The most distinctive residue at this site is a histidine, set in a loop beside a proline and a tryptophan. It belongs to the target, a Rieske domain-containing protein from Sphingomonadales. Rieske domains typically use two cysteines and two histidines to hold an iron-sulfur cluster. The binder is a nanobody.

Target sequence: MLQSKEKVGTLSQLVENGPLKAKVADTRILVFMADGVPVATQARCPHAQGPLHQGEICGAVLTCPWHGWSFDLVTGECEEDPDLTIERYTVTLDGDDIYVSV

Starting nanobody: QVQLQESGGGLVQAGGSLRLSCAAAGRIDDSYKMGWFRQAPGKEREFVGTMRWGDGTTYYADSVKGRFIISRDNAKNTVYLQMNSLKPEDTAVYYCAARDRRIRTGRAYPYWGQGTQVTVSS

Predicted complex (target, then binder):
């Protein structure tokens, strides 16, 4: 472990009230359920800093509410710009508990 | 196996309007996302807007929001770009693009039209 790791919530909370919002060390992150897998991301859209917590998730694709730029959370790829990626962080599960390492 | 063809470009005075069409040949279904992009001479191609085929949800670049409207006609397999209140800086070649959102590729949009020229005179 070469990074800060903190409990950010539970799978039950993610399903009921997702996305989870958390601050791990000094990094604000979100946790989405992407095709049944919890994925931790940066909180602001890498395109223009739009609020990803207000974004739409469909399967594994997250769409920013400002300009509709979409990110595949499995690969980090942006649908609108092949040179743009969304940052993702390591997620560790302990039972129902979700930990994120930045 | 989607082929796209833009039409409707031309010369228009500033403040005027044009409607671009993008006719699709091949299979387009609810999993598709359509995009409009433009490229002015000497500049990089820029995003104009997108529309999800399935529910018609649209998004626009800040520079065109409120002036441009994307719509579709399912029966004609066609996407439109209604451009209002045109400005000289809207002068560009406009491209229609499409992707199947079920398919992960290394390319953002695999299908592109040939483009149609829009020239806005002052």
């Amino acid at each position: 472990m070469l990074q800060s790791k903190e409990k950010v919530g539970t799978l039950s909370q993610l399903v009921e009230n997702g996305p989870l919002k958390a601050k791990v060390a000094d990094t604000r992150i979100l946790v989405f359920m992407a095709d049944g897998v919890p994925v931790a991301t940066q909180a602001r859209c890498p395109h223009a800093q739009g609020p990803l917590h207000q974004g739409e998730i469909c399967g594994a694709v997250l769409t920013c509410p400002w300009h509709g730029w979409s990110f595949d959370l499995v690969t980090g790829e942006c649908e609108e710009d092949p040179d743009l990626t969304i940052e993702r962080y390591t997620v560790t599960l302990d039972g129902d508990d979700i930990y994120v390492s930045v | 196996q989607v082929q796209l063809q833009e039409s409707g470009g031309g010369l228009v005075q500033a403040g005027g309007s044009l409607r671009l069409s993008c006719a699709a040949a091949g299979r387009i279904d609810d999993s598709y996302k359509m995009g409009w992009f433009r490229q002015a001479p000497g500049k990089e191609r820029e995003f104009v807007g997108t529309m999800r085929w399935g529910d018609g949800t649209t998004y626009y670049a800040d520079s065109v929001k409120g002036r441009f409207i994307i719509s579709r006609d399912n029966a004609k397999n066609t996407v439109y770009l209604q451009m209002n209140s045109l400005k000289p800086e809207d002068t560009a070649v406009y491209y229609c693009a499409a992707r199947d959102r079920r398919i992960r590729t290394g390319r953002a949009y695999p299908y592109w039209g040939q483009g149609t020229q829009v020239t806005v005179s002052s």

Residues are numbered straight along each chain, not by an antibody scheme. The histidine is H67. Around it the target offers P65, W66 and G68, and further out a strongly acidic surface: E56, D72, E77, E79 and E80. In the starting design, binder Y59 and D62 meet H67, while K33, R52 and R104 form salt bridges with the acids. Everything here, structures and outcomes alike, is a computed view of the interface, not a lab result.

Each problem compares a variant with the current lead, which at first is the starting design.

Variant 1: Y59N/R101M

Problem: One change is in CDR2 (Y59N) and one in CDR3 (R101M). Does Y59N/R101M reduce the binder's predicted affinity for the target?

Solution: Yes, it is predicted to reduce it, so the starting design stays the lead. In the lead, Y59 lies against target T63, P65, H67 and G68, while R101 only grazes V61, T63 and E79. The variant has no reliably placed pose, so its new contacts can't be read. A likely reason is that asparagine is smaller than tyrosine and lacks its aromatic ring, leaving less to cover the H67 surface. The changes came together, so R101M may share the blame.

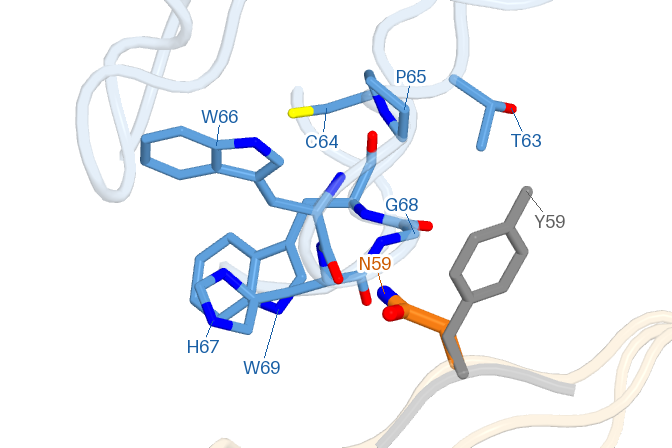
Y59N laid onto the earlier design's pose, near target T63, P65, H67 and G68; the old side chain is gray, the new one orange and the target's residues blue. The close-ups each come from a single predicted structure, whose polar contacts are dashed; only those that persist from model to model count as bonds in the text.

Variant 2: R104I/A108V

Problem: Both changes are in CDR3. If the binder carried R104I/A108V, would its predicted binding to the target get stronger?

Solution: No, it is expected to weaken instead, and the lead is unchanged. R104 forms a salt bridge with target D72 and also rests on V74; A108 sits against E79. The variant's own contacts are too uncertain to describe. Isoleucine has no charge to offer D72, which probably matters, though A108V is not tested separately.

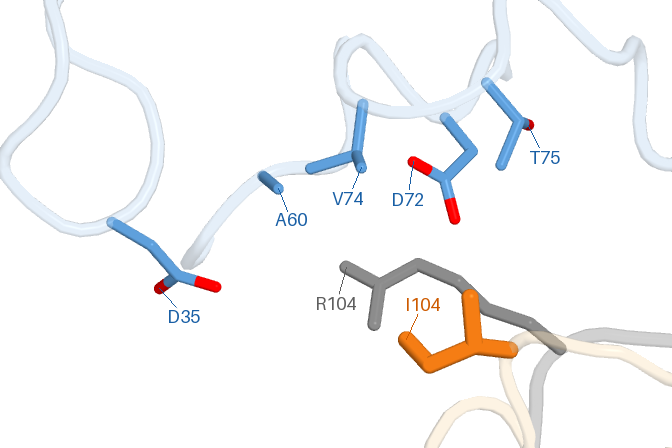
R104I laid onto the earlier design's pose, near target D72 and V74.

Variant 3: G106S/Y109F

Problem: Two CDR3 positions change, one gaining a small polar side chain and the other losing a hydroxyl. Is the G106S/Y109F variant a predicted improvement over the current lead?

Solution: Yes, a predicted improvement, and both changes are carried forward. G106 lightly touches target E77; S106 does the same and also reaches P82. Y109 is in firm contact with E79, whereas F109 makes only light contact with E79 and E80. The contacts therefore don't explain the gain, and nothing here separates the two changes.

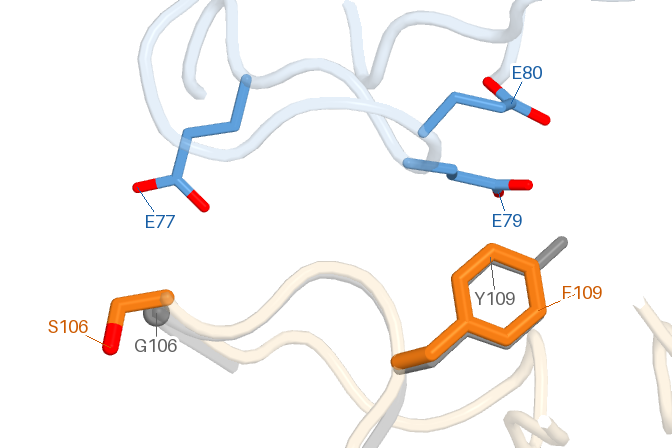
G106S and Y109F beside target E77, E79 and E80.

Variant 4: T50F/Y59P

Problem: Both changes are in CDR2. Assume T50F/Y59P were introduced. Is binding to the target predicted to drop?

Solution: Yes, it is predicted to drop by a large margin, and the lead stays as it was. T50 makes slight contact with target E80, and Y59 covers T63, P65, H67 and G68. Neither new residue can be placed with confidence. Proline is smaller than tyrosine and not aromatic, so it probably covers the H67 surface poorly. The bulky F50 could also contribute.

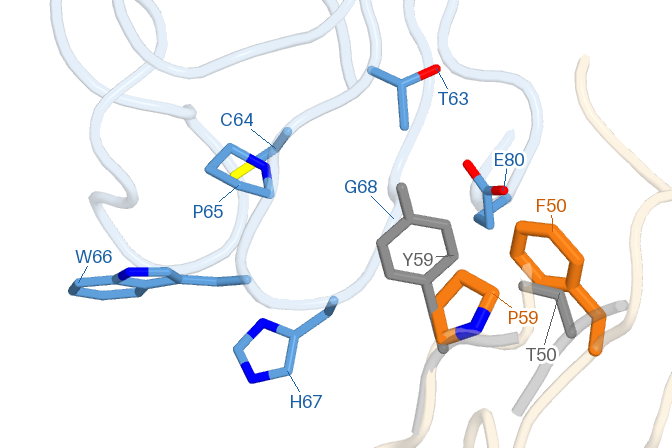
T50F and Y59P laid onto the earlier design's pose, near target H67, P65 and E80.

Variant 5: Y59R/F109P

Problem: The CDR2 tyrosine becomes arginine, and the CDR3 phenylalanine becomes proline. Does Y59R/F109P reduce the binder's predicted affinity for the target?

Solution: Yes, a large reduction is predicted, and the lead is kept. Y59 packs over target T63, P65, H67 and G68, and F109 lightly meets E79 and E80. The variant's pose is unreliable at both positions. Arginine is long but not aromatic, so length alone does not seem to replace the tyrosine ring. F109P may also be costly, and the pair can't be split.

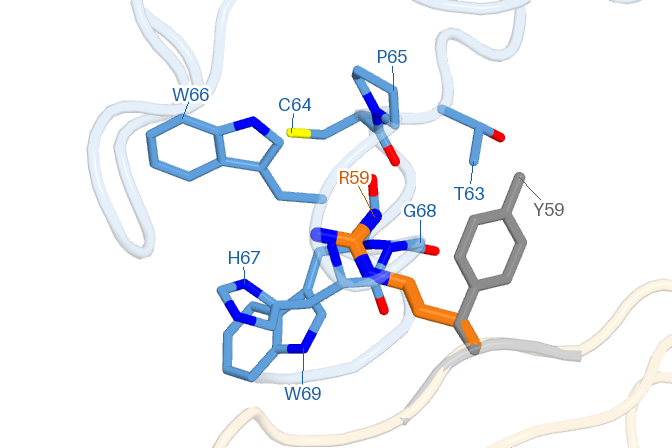
Y59R laid onto the earlier design's pose, near target T63, P65, H67 and G68.

Variant 6: R52S/S106F

Problem: A CDR2 arginine becomes serine, and a CDR3 serine becomes phenylalanine. If the binder carried R52S/S106F, would its predicted binding to the target get stronger?

Solution: No, it is predicted to weaken, and the lead does not change. R52 forms a salt bridge with target E56, while S52 makes no lasting contact. S106 lightly touches E77 and P82; F106 keeps only the touch on E77. Losing a charge pair is the likeliest reason, since serine is short and neutral, but S106F could add to the harm.

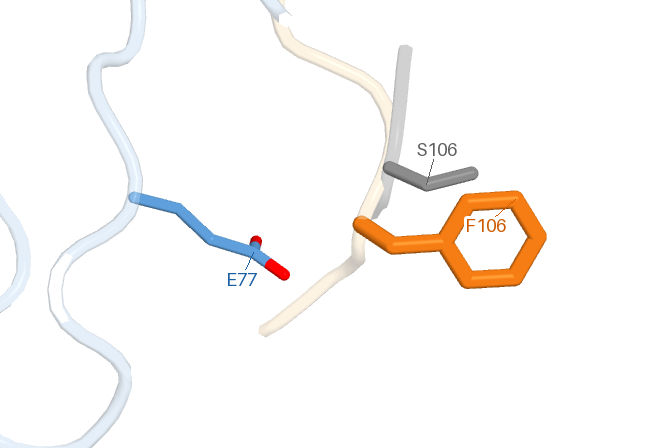
S106F beside target E77.

Variant 7: T105Y/A108H

Problem: Two small CDR3 residues become larger, ring-bearing ones. Is the T105Y/A108H variant a predicted improvement over the current lead?

Solution: Yes, the computed ranking improves, and both changes join the lead. T105 only brushes target E77, and Y105 has no stable contact at all. A108 sits against E79 and E80; H108 sits against E79 and P82. Elsewhere, Y59 loses its contact with T63. The larger histidine may fill the space near P82 better than alanine, but the pair is not separated, so Y105 could matter in a way the contacts don't show.

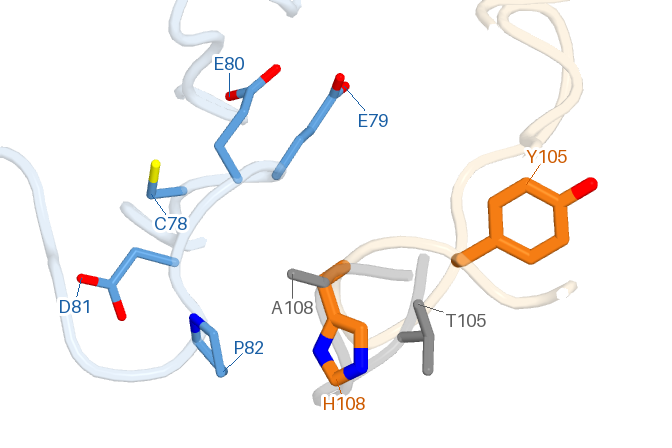
T105Y and A108H near target E79, E80 and P82.

Variant 8: Y59F/R107K

Problem: Both changes are conservative: tyrosine to phenylalanine in CDR2, and arginine to lysine in CDR3. Assume Y59F/R107K were introduced. Is binding to the target predicted to drop?

Solution: No, it is predicted to stay about level, so the lead is kept and neither change is carried forward. Y59 packs on target H67 and G68; F59 holds both and adds P65. Neither R107 nor K107 makes a stable contact. The aromatic ring is retained, which probably explains why this change at position 59 is tolerated when asparagine, proline and arginine came with losses.

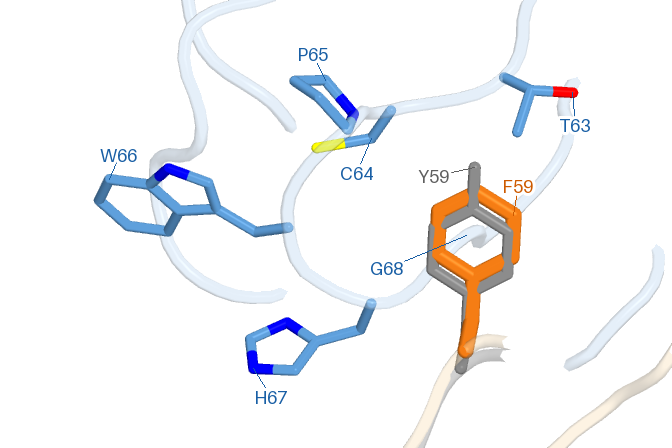
Y59F near target P65, H67 and G68.

Variant 9: R101N/F109R

Problem: CDR3 loses an arginine at one position and gains one at another. Does R101N/F109R reduce the binder's predicted affinity for the target?

Solution: Yes, a large reduction is predicted, and the lead stands. R101 lightly touches target E56 and C58, and F109 now packs firmly on E79. The variant has no trustworthy pose. R109 would put a positive charge near acidic E79, yet the pair still fails, so charge alone does not appear to replace the phenylalanine. How much R101N contributes is unknown.

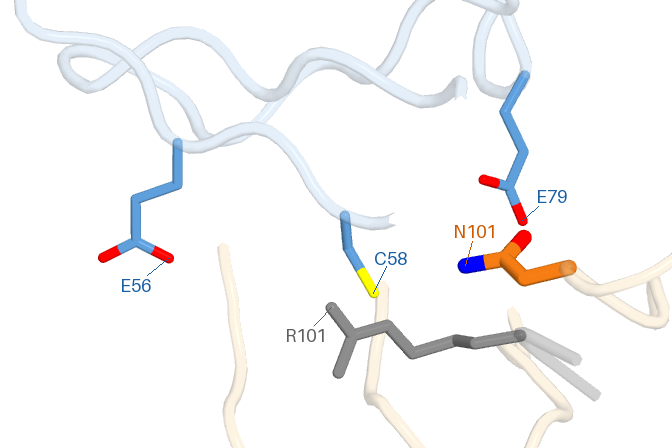
R101N near target E56, C58 and E79.

Variant 10: K33L/F109L

Problem: A CDR1 lysine and a CDR3 phenylalanine both become leucine. If the binder carried K33L/F109L, would its predicted binding to the target get stronger?

Solution: No, it is predicted to become much weaker, and the lead is unchanged. K33 hydrogen-bonds to target S70 and forms salt bridges with E79 and E80, while F109 packs on E79. The new contacts can't be read with confidence. Leucine carries no charge, so it can't replace lysine's salt bridges. F109L also removes an aromatic ring, and the two effects are not isolated.

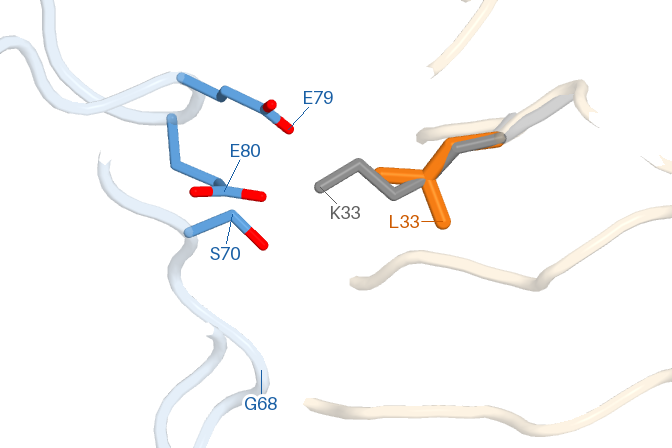
K33L laid onto the earlier design's pose, near target S70, E79 and E80.

Variant 11: H108A/F109Y

Problem: These neighbouring CDR3 positions return to the residues of the starting design. Is the H108A/F109Y variant a predicted improvement over the current lead?

Solution: No, it's a large step backward by prediction, and H108 and F109 stay. H108 packs on target E79 and P82; A108 keeps E79 but loses P82. F109 packs on E79, and Y109 does too, with an added hydrogen bond to E80. The lost P82 contact fits alanine's small size, but it hardly accounts for so large a fall. The extra hydrogen bond clearly does not rescue the pair.

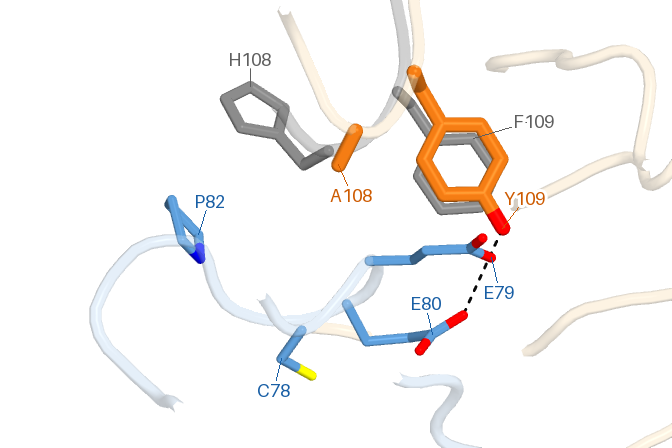
H108A and F109Y near target E79, E80 and P82.

Variant 12: Y59F/R99L

Problem: CDR2 loses a hydroxyl, and CDR3 exchanges an arginine for leucine. Assume Y59F/R99L were introduced. Is binding to the target predicted to drop?

Solution: No, it's predicted to rise, and both changes are carried forward. F59 keeps target H67 and G68 and adds P65. R99 packs on E79 and forms a salt bridge with it; L99 keeps the packing but gives up the charge pair. Y59F appeared earlier without a gain, beside R107K, so R99L may supply the benefit here, though the different partners leave this open. Perhaps a greasy side chain suits this spot because K33 already pairs with E79.

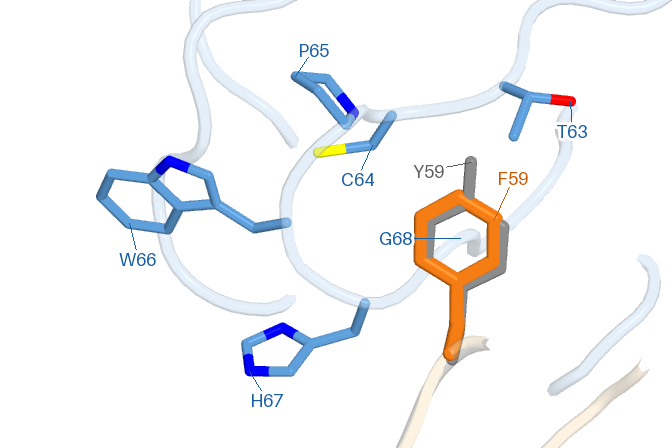
Y59F near target P65, H67 and G68.

Variant 13: H108Y/F109H

Problem: Two adjacent CDR3 rings are exchanged for other rings. Does H108Y/F109H reduce the binder's predicted affinity for the target?

Solution: Yes, by a large margin in the prediction, and the lead is kept. H108 packs on target P82. Y108 instead packs on E79, and its side chain hydrogen-bonds to E79's backbone. F109 packs on E79, but H109 has no stable contact. Elsewhere, R101 gains a salt bridge with E79, while R104 loses its packing on V74. Histidine is more polar than phenylalanine, which may suit position 109 less well. The new polar contacts don't make up the difference.

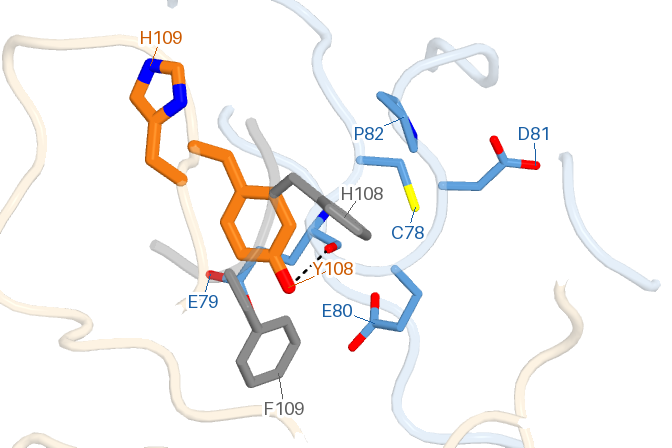
H108Y and F109H near target E79, E80 and P82.

Variant 14: R52P/R101N

Problem: An arginine is removed from CDR2 and another from CDR3. If the binder carried R52P/R101N, would its predicted binding to the target get stronger?

Solution: No, it is predicted to weaken greatly, and the lead is unchanged. In the current lead, R52 and R101 both form salt bridges with target E56. Neither replacement has a dependable position. Proline and asparagine are both uncharged, so E56 probably loses both of its partners. The pair doesn't show which loss weighs more.

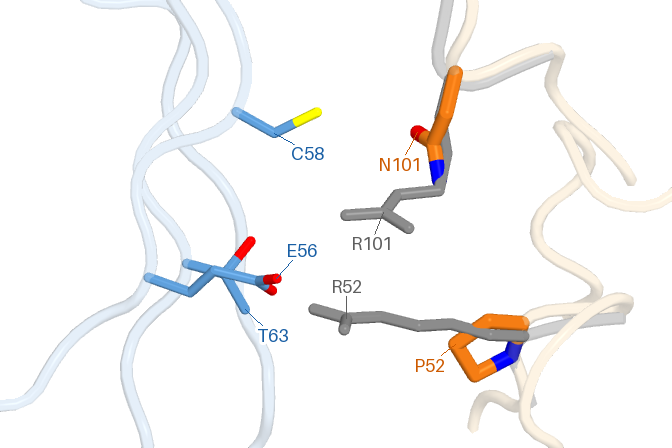
R52P and R101N laid onto the earlier design's pose, near target E56.

Variant 15: R104S/H108A

Problem: Two CDR3 side chains shrink. Is the R104S/H108A variant a predicted improvement over the current lead?

Solution: No, it's a large predicted step backward, and the lead stays. R104 forms a salt bridge with target D72 and packs on V74; H108 packs on P82. The variant's contacts are too uncertain to interpret. Serine is neutral and short, so it probably can't serve both D72 and V74. H108A may cost something as well.

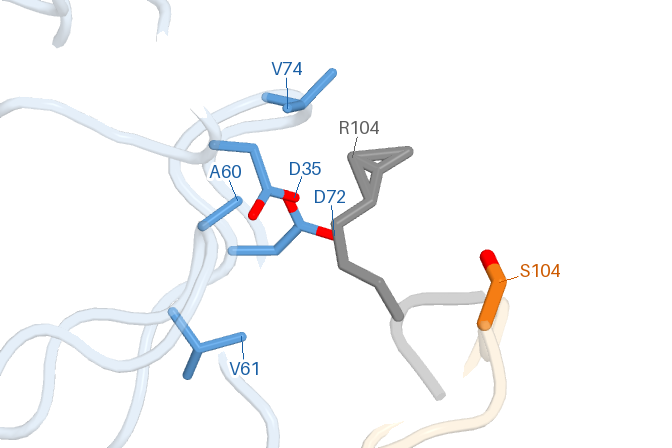
R104S laid onto the earlier design's pose, near target D72 and V74.

Variant 16: R104F/R107Y

Problem: Two CDR3 arginines become aromatic. Assume R104F/R107Y were introduced. Is binding to the target predicted to drop?

Solution: Yes, it's predicted to drop sharply, and both arginines remain. R104 bridges to target D72 and packs on V74, while R107 now packs on E77 and forms a salt bridge with it. The new rings can't be placed reliably. They have bulk but no positive charge, so both acids probably lose their partners. The separate costs are unknown.

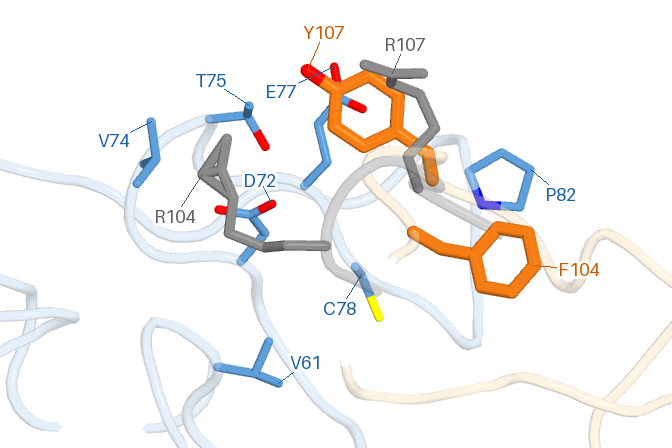
R104F and R107Y laid onto the earlier design's pose, near target D72, V74 and E77.

Variant 17: R104I/H108K

Problem: In CDR3, one positive charge is removed and another is introduced. Does R104I/H108K reduce the binder's predicted affinity for the target?

Solution: Yes, a large reduction is predicted, and the lead holds. R104's salt bridge with target D72 and its packing on V74 give way to an I104 without stable contact. K108 still packs on P82, as H108 does. R107 gains a salt bridge with D72, yet this does not restore the prediction. Loss of the charge at position 104 is the likeliest cause, with H108K a possible contributor.

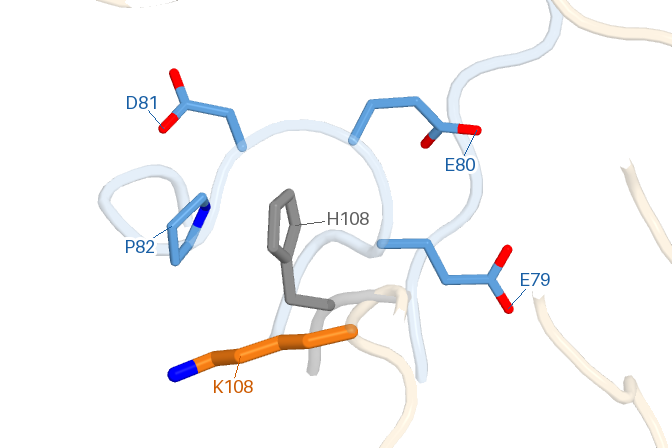
H108K near target E79, E80 and P82.

Variant 18: K33H/L99H

Problem: Histidine replaces a CDR1 lysine and a CDR3 leucine. If the binder carried K33H/L99H, would its predicted binding to the target get stronger?

Solution: No, it would be much weaker by prediction, and the lead is kept. K33 hydrogen-bonds to target S70 and bridges to E79 and E80; L99 packs on E79. The variant gives no clear view of its contacts. Histidine is shorter than lysine and usually mostly uncharged, so it is probably a weaker partner for two glutamates. L99H also swaps a greasy side chain for a polar one.

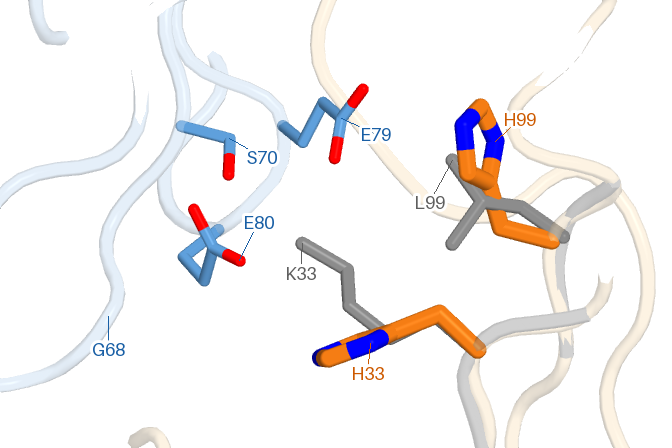
K33H and L99H laid onto the earlier design's pose, near target S70, E79 and E80.

Variant 19: R107G/F109V

Problem: Two CDR3 side chains are cut back, one of them completely. Is the R107G/F109V variant a predicted improvement over the current lead?

Solution: No, it's a large step backward in the prediction, and the lead is retained. R107 packs on target E77 and forms a salt bridge with it; F109 packs on E79. Neither new residue is confidently placed. Glycine has no side chain to reach E77, and valine is smaller than phenylalanine and not aromatic. Either loss could matter, and the pair doesn't rank them.

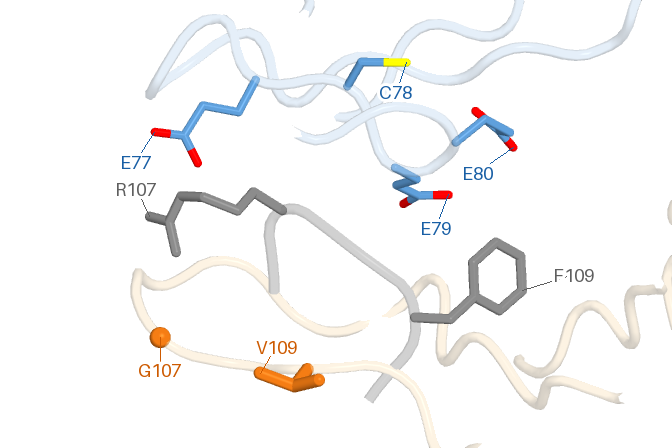
R107G and F109V laid onto the earlier design's pose, near target E77, E79 and E80.

The best design overall is the lead that came out of Y59F/R99L. Relative to the start it carries Y59F, R99L, T105Y, G106S, A108H and Y109F. It is predicted to bind far better than the starting design, and its modelled interface is confident.

Final nanobody: QVQLQESGGGLVQAGGSLRLSCAAAGRIDDSYKMGWFRQAPGKEREFVGTMRWGDGTTFYADSVKGRFIISRDNAKNTVYLQMNSLKPEDTAVYYCAALDRRIRYSRHFPYWGQGTQVTVSS

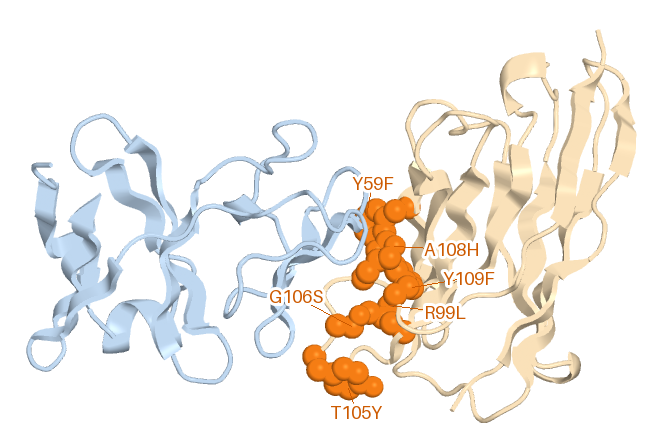
The whole final complex, with the target pale blue, the binder pale orange, and the side chains that differ from the start shown as orange spheres.

What this target wants from a binder, as far as the predictions go, is positive charge around an aromatic contact. Near H67, position 59 favors an aromatic ring: phenylalanine and tyrosine both work, while asparagine, proline and arginine all came with losses. F47 and D62, which were never varied, add contacts to W69 and E80 and to H67.

The acidic surface favors long, positively charged side chains. K33 serves E79 and E80, R52 and R101 serve E56, R104 serves D72, and R107 serves E77. Replacing the charge at 33, 52, 101 or 104 went with a predicted loss every time, though always alongside a second change. At 107, lysine was tolerated beside Y59F before the E77 salt bridge had formed; tyrosine and glycine later came with large losses.

More charge is not always better. Leucine at 99 packs on E79 and belongs to an improved pair, and arginine at 109 did not help. Position 109 favors phenylalanine over every alternative tried since it was adopted, and position 108 favors histidine, which packs on P82. Both lessons rest on paired changes. The roles of Y105 and S106 remain unexplained by their contacts.

The predictions advise against neutralizing the arginines and lysine that face acids, removing the ring at 59, or trading F109 for something smaller or more polar. They also warn against judging by contact type alone: several variants gained a hydrogen bond or salt bridge and were still predicted to bind far worse.